# Fitting a helical minibinder to a condensation domain protein

The surface this binder covers mixes oily and charged side chains. It belongs to a condensation domain-containing protein from Micromonospora, where a helix carrying leucines lies beside strands bearing arginines and a tryptophan, with a loop alongside. The 66-residue minibinder meets this patch mainly through its third helix.

Target sequence: MRYLEPPEVDLFLQDLRDGPSRRFRRVVVRYASDGISVDSLAAAQQRLIDDVPELADRVRRDQGGWRYEPCPVAPEVYVETHQIDIEDEAARTRLNLERDRPLDPVMGPLIRISVLRYRSGDAHLLLALHELAARMRSSRAVMRSLLAVATPVSPPAG

Starting binder: SDEVEKILREIKEELERFKKNGASSEEVDELYERYQRVVRAYRGDFNDEQLELFAEMYVAFADLLQ

The two are predicted to dock like this:
């Protein structure tokens, strides 16, 4: 558990002042034609949190200043399953809504992994890092590691 | 500006009473709505001190609303 550094405090306060906006989070989206293993994503998220504990934190205030503290509830992979094709206009609408969903550092956590599954078994994978977290780990590198473990490599039996 | 800070501090005092004495969910929701109306009206005009106060109160409300 540690205090925010002065540049982190400035970023945090600007986020709260501006309200819901895209400025204060990094969102990376990838398509997976063969689908996504949610269990593999959950394991990968836990390894990221083991490496960078602040990913599972929220921002709080005490007498010493603003600090990171663990969220009471661990981050979970968010999943939506839709009986639509990725080419449908509804799929684009859902993708844009999830892309735009705010990431509130007061509620936490500072990372969100989302999976939008489509009728054919394909999916979008979304990673959102609050800018506080993006200072600690590259969003593109995190996405690369998620895809490396979460895309299936073996066909089903039979 | 001075009026905004006075209003925020009045809300903060009531929030502190709720934390000490307890409050119904309806009382907390009403106070939070008052806070949100102030924030919506003045957010772009906050100076640094008012921004700190706003952020402290937001955190305090998040704890009560959870």

Each candidate is compared with the reference, the best design so far, and its changes are dropped unless they improve on it. All structures and effects on binding here are computed, and none has been tested in the lab.

## 1. Positions 52 and 55

The binder bearing E to M at position 52 and A to H at position 55 is predicted to engage the target far less tightly than the reference does. In the reference, E52 forms a salt bridge with target R61 and a hydrogen bond with target W66, whose ring also rests against binder A55. Methionine cannot replace those polar links, and histidine needs more room than alanine. Either could be costly, but the candidate cannot be placed reliably.

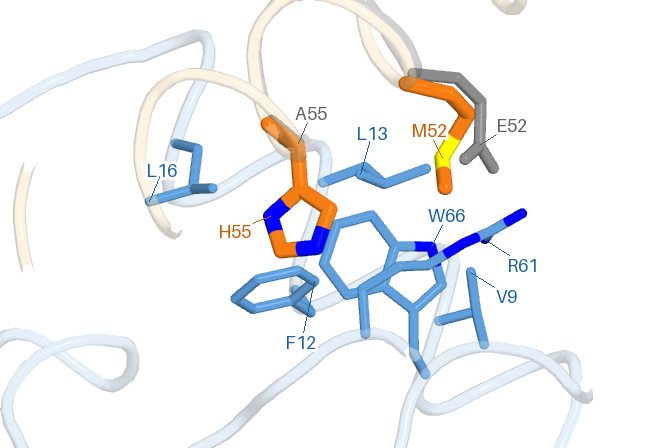
E to M at position 52 and A to H at position 55, overlaid on the earlier pose, with old side chains gray, new ones orange and target V9, F12, L13, L16, R61 and W66 blue. Here and below, any dashes link polar atoms that lie close in one sampled model; a bond that most other predictions lack is treated as absent in the text.

## 2. Position 56

Following E to Q at position 56, the complex shows essentially unchanged predicted binding. Glutamine lies against target R61 and W66 as glutamate does, but loses the salt bridge to R61. That charge pair appears dispensable.

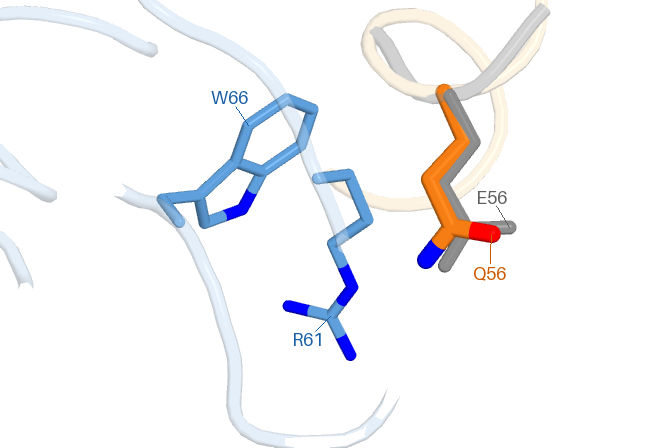
E to Q at position 56, beside target R61 and W66.

## 3. Position 52

Due to E to K at position 52, the modeled interaction is undermined. The candidate's placement is uncertain, but lysine puts a positive charge where glutamate pairs with target R61, plausibly turning attraction into repulsion.

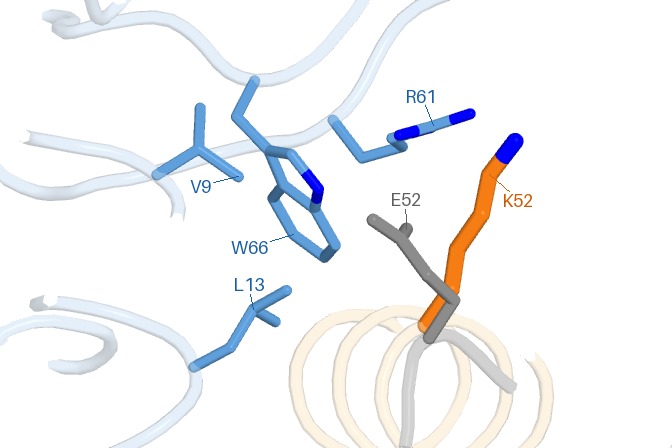
E to K at position 52, overlaid on the earlier pose near target V9, L13, R61 and W66.

## 4. Positions 51 and 55

Against the target, L to I at position 51 with A to I at position 55 makes for a far worse predicted binder. In the reference, L51 nestles against target L13 and R17, and A55 against target W66. Isoleucine branches close to the backbone and may fit poorly at either site, though there is no dependable model of the new contacts.

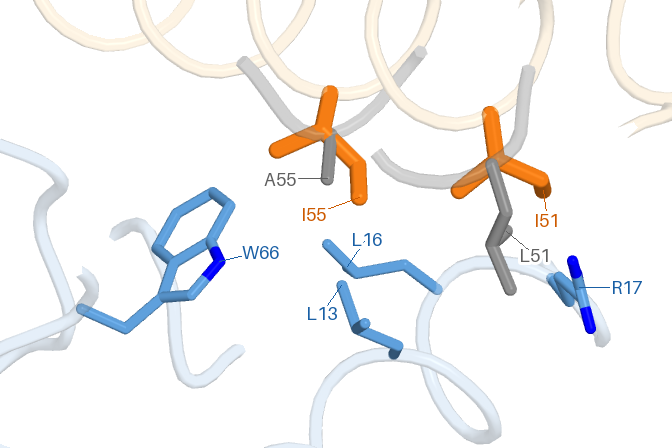
L to I at position 51 and A to I at position 55, with target L13, L16, R17 and W66.

## 5. Position 55

The binder bearing A to M at position 55 is expected to hold the target less tightly than the reference does. Methionine keeps contact with target W66 and reaches V106, but the binder shifts. Despite new contacts, including a salt bridge from binder D48 to target R17, target W66 loses its hydrogen bond to binder E52 and its packing with binder V59. Alanine's small size probably lets its neighbors sit properly.

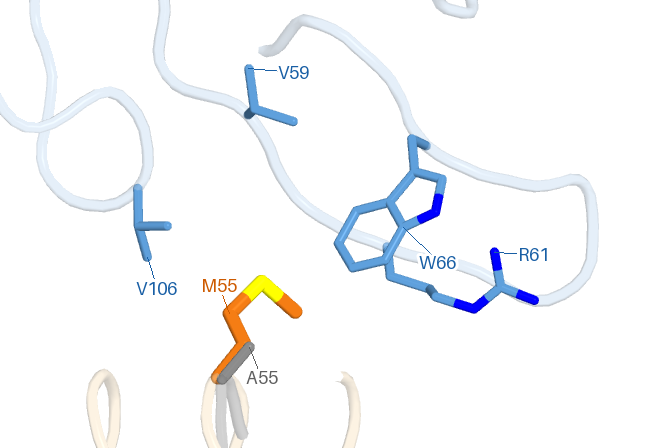
A to M at position 55, with the old binder overlaid on the new pose near target V59, R61, W66 and V106.

## 6. Positions 43 and 58

Following R to K at position 43 and Y to H at position 58, the complex shows impaired predicted binding. Binder R43 leans on target R17 and hydrogen bonds to its backbone, whereas lysine finds no lasting contact. Histidine keeps tyrosine's hydrogen bond to target D104 and its contact with L16 and V106, but packs less against D104. Either loss could matter.

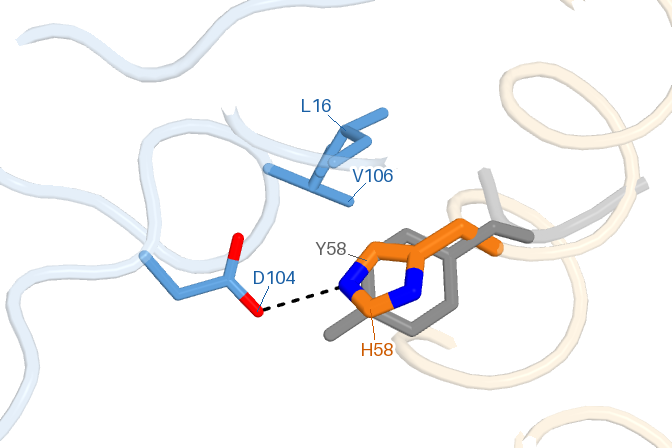
Y to H at position 58, among target L16, D104 and V106.

## 7. Positions 58 and 62

Due to Y to L at position 58 and A to H at position 62, the computed interaction is severely undermined. Leucine cannot supply tyrosine's hydrogen bond to target D104, and histidine may crowd a spot where alanine only grazes target R60, V106 and M107. Both explanations are tentative, since the candidate has no reliable position on the target.

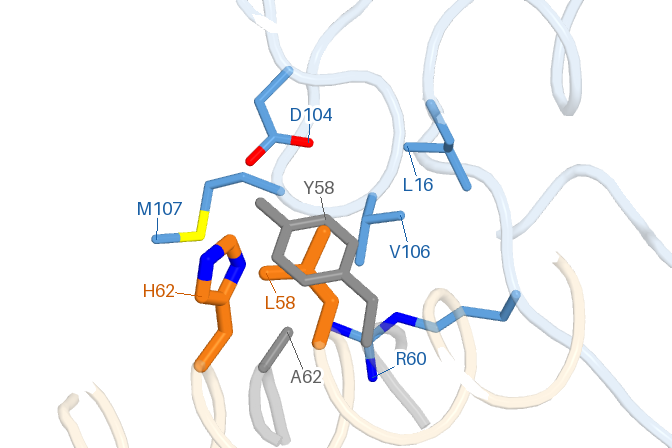
Y to L at position 58 and A to H at position 62, with target L16, R60, D104, V106 and M107.

## 8. Positions 54 and 58

Against the target, F to L at position 54 with Y to H at position 58 makes for a worse binder in the predictions. Binder F54 rests on target L16, but the smaller leucine makes no stable contact, and binder L51 also comes away from target L13. Since H58 retains tyrosine's partners, thinner packing along the target helix is a plausible cause.

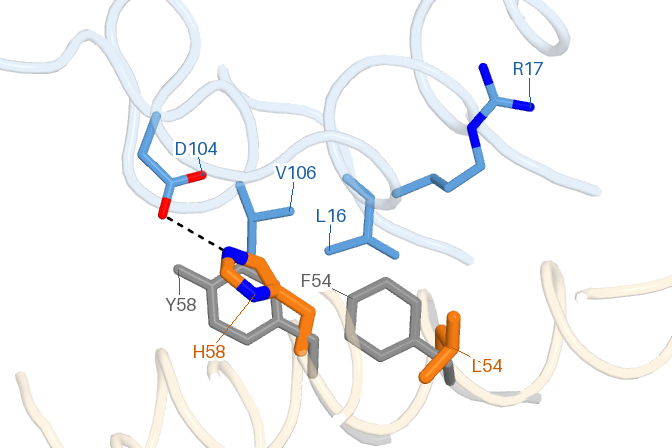
F to L at position 54 and Y to H at position 58, near target L16, R17, D104 and V106.

## 9. Positions 54 and 58

The binder bearing F to N at position 54 and Y to H at position 58 is predicted to engage the target more tightly than the reference does. Asparagine trades packing against target L16 for a hydrogen bond to its backbone. Binder H58 keeps the bond to target D104, and binder R43 gains one to the backbone of target D18.

This candidate differs from the previous one only at position 54, so asparagine outperforms leucine there, probably through that backbone bond. Whether histidine itself helps is unresolved. Both changes enter the reference.

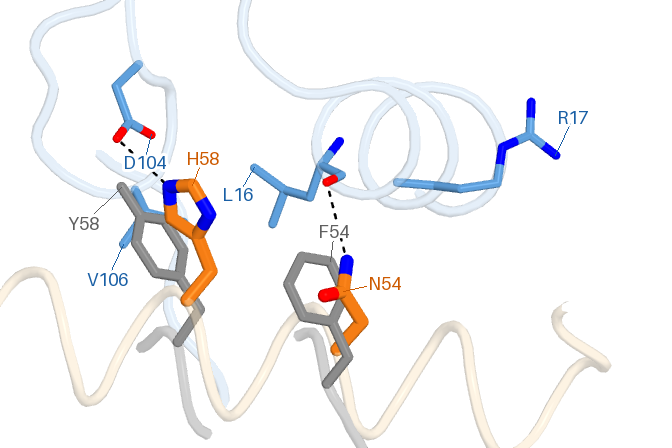
F to N at position 54 and Y to H at position 58, near target L16, R17, D104 and V106.

## 10. Position 48

Following D to R at position 48, the complex shows improved predicted binding. Aspartate has no consistent partner, while the longer, positive arginine forms a salt bridge with target D10 and lies along L13. Both reach and charge seem to suit this stretch of the target helix. R48 joins the reference.

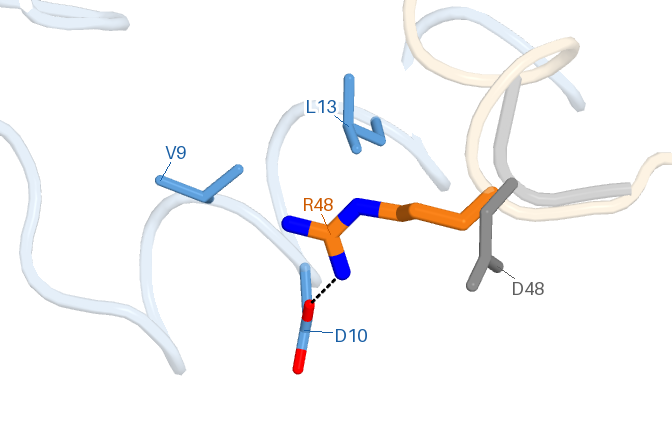
D to R at position 48, beside target V9, D10 and L13.

## 11. Positions 52 and 55

Due to E to K at position 52 and A to F at position 55, the modeled interaction is greatly weakened. The binder adopts a different pose in which neither new side chain holds on to the target, so their predecessors' contacts with target L13, R61 and W66 vanish. This fits the separate costs of charge reversal and added bulk in candidates 3 and 5.

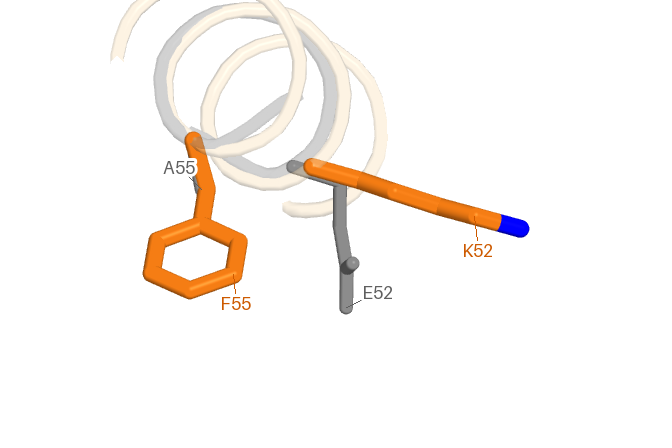
E to K at position 52 and A to F at position 55, with the old binder overlaid on the new pose.

## 12. Position 52

Against the target, E to D at position 52 makes for a binder of about the same predicted strength. The shorter aspartate gives up contact with target L13 but preserves the salt bridge to R61 and the hydrogen bond to W66. The acidic group apparently matters more than side chain length. The reference keeps E52.

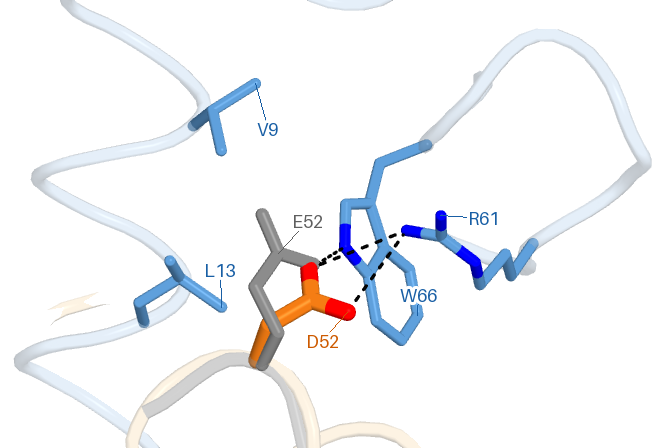
E to D at position 52, near target V9, L13, R61 and W66.

## 13. Positions 28 and 46

The binder bearing V to I at position 28 and F to M at position 46 is expected to grip the target more tightly than the reference does. Position 28, in the second helix, has no persistent target contact before or after, and loop position 46 only brushes target R17 in both designs. Binder V39 now rests against R17, perhaps reflecting adjusted packing within the binder, but the contacts do not clearly explain the gain. Both changes are carried forward.

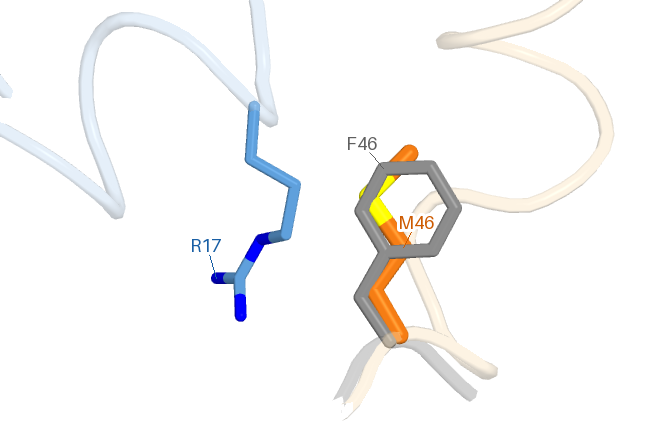
F to M at position 46, near target R17.

## 14. Positions 58 and 59

Following H to F at position 58 and V to M at position 59, the complex shows sharply impaired predicted binding. Phenylalanine touches the same target residues as histidine but cannot hydrogen bond to D104. Methionine keeps valine's contact with target R60 and V106 while exchanging W66 for R61. The missing bond, the altered packing or both could be responsible.

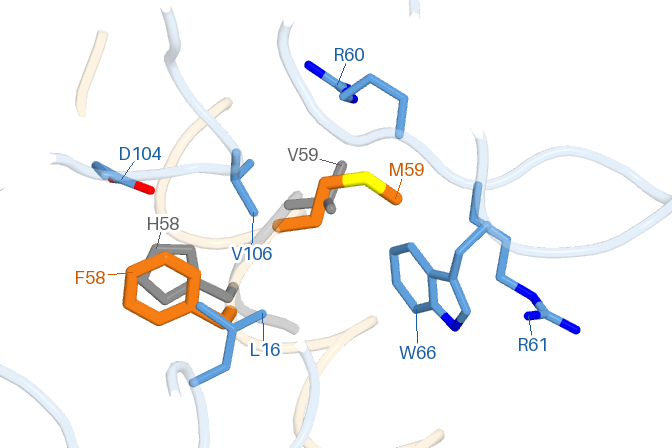
H to F at position 58 and V to M at position 59, among target L16, R60, R61, W66, D104 and V106.

## 15. Positions 27 and 56

With E to Q at position 27 and E to N at position 56, the computed interaction is largely undisturbed. Neither residue at position 27 engages the target steadily. Asparagine at 56 lets go of target R61 but stays against W66, again suggesting that this salt bridge is optional. The reference stands.

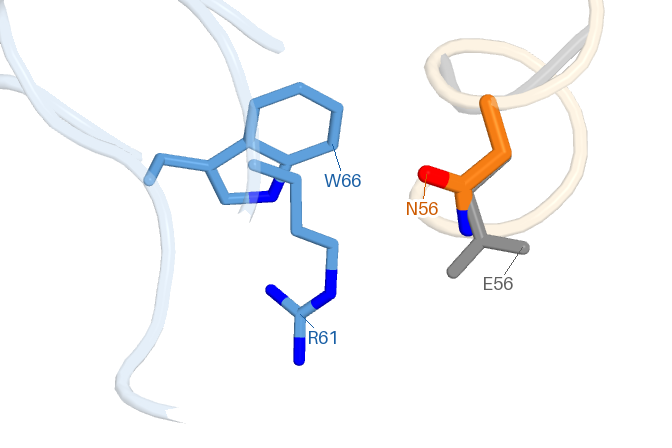
E to N at position 56, beside target R61 and W66.

## 16. Position 43

Against the target, R to K at position 43 makes for a binder predicted to be about as good as the reference. Both side chains rest on target R17, and the reference keeps arginine. This does not settle candidate 6, because there R43 had a backbone hydrogen bond to lose, which it lacks here.

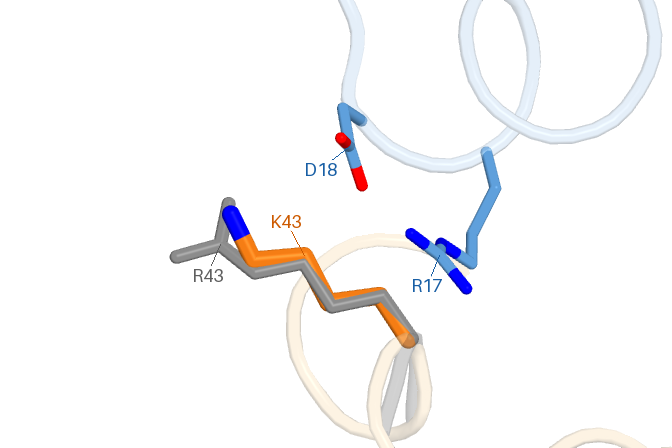
R to K at position 43, near target R17 and D18.

## What the target wants

The best design is candidate 13, predicted to bind far better than the start, with a confidently modeled interface. It carries I28, M46, R48, N54 and H58.

Final binder: SDEVEKILREIKEELERFKKNGASSEEIDELYERYQRVVRAYRGDMNREQLELNAEMHVAFADLLQ

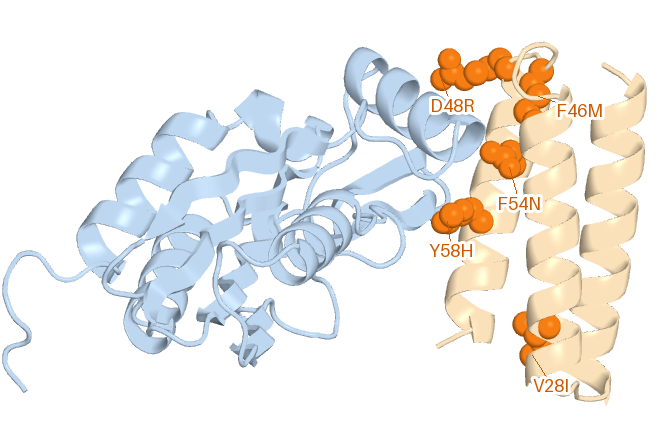
The final complex, with the target pale blue, the binder pale orange and side chains that differ from the start as orange spheres.

The predictions favor a third helix seated closely over target W66. That calls for an acid at binder position 52, either E or D, to engage target R61 and W66, and a small alanine at 55. Binder L51 and V59 supply nonpolar packing on either side, and binder D63 pairs with target R60, though none of these is tested alone.

Along the target helix, the predictions favor arginine at binder position 48 to reach target D10, and asparagine at 54 to bond with the backbone of target L16. Position 58 appears to want a ring that can also hydrogen bond to target D104, as histidine and tyrosine do. Binder I28 and M46 help as a pair, while position 56 tolerates neutral amides and position 43 accepts lysine in the final design.

The clearest things to avoid are a positive charge at 52 and bulk at 55. Candidates with a purely nonpolar side chain at 58 also have much weaker predicted binding, though always alongside another change.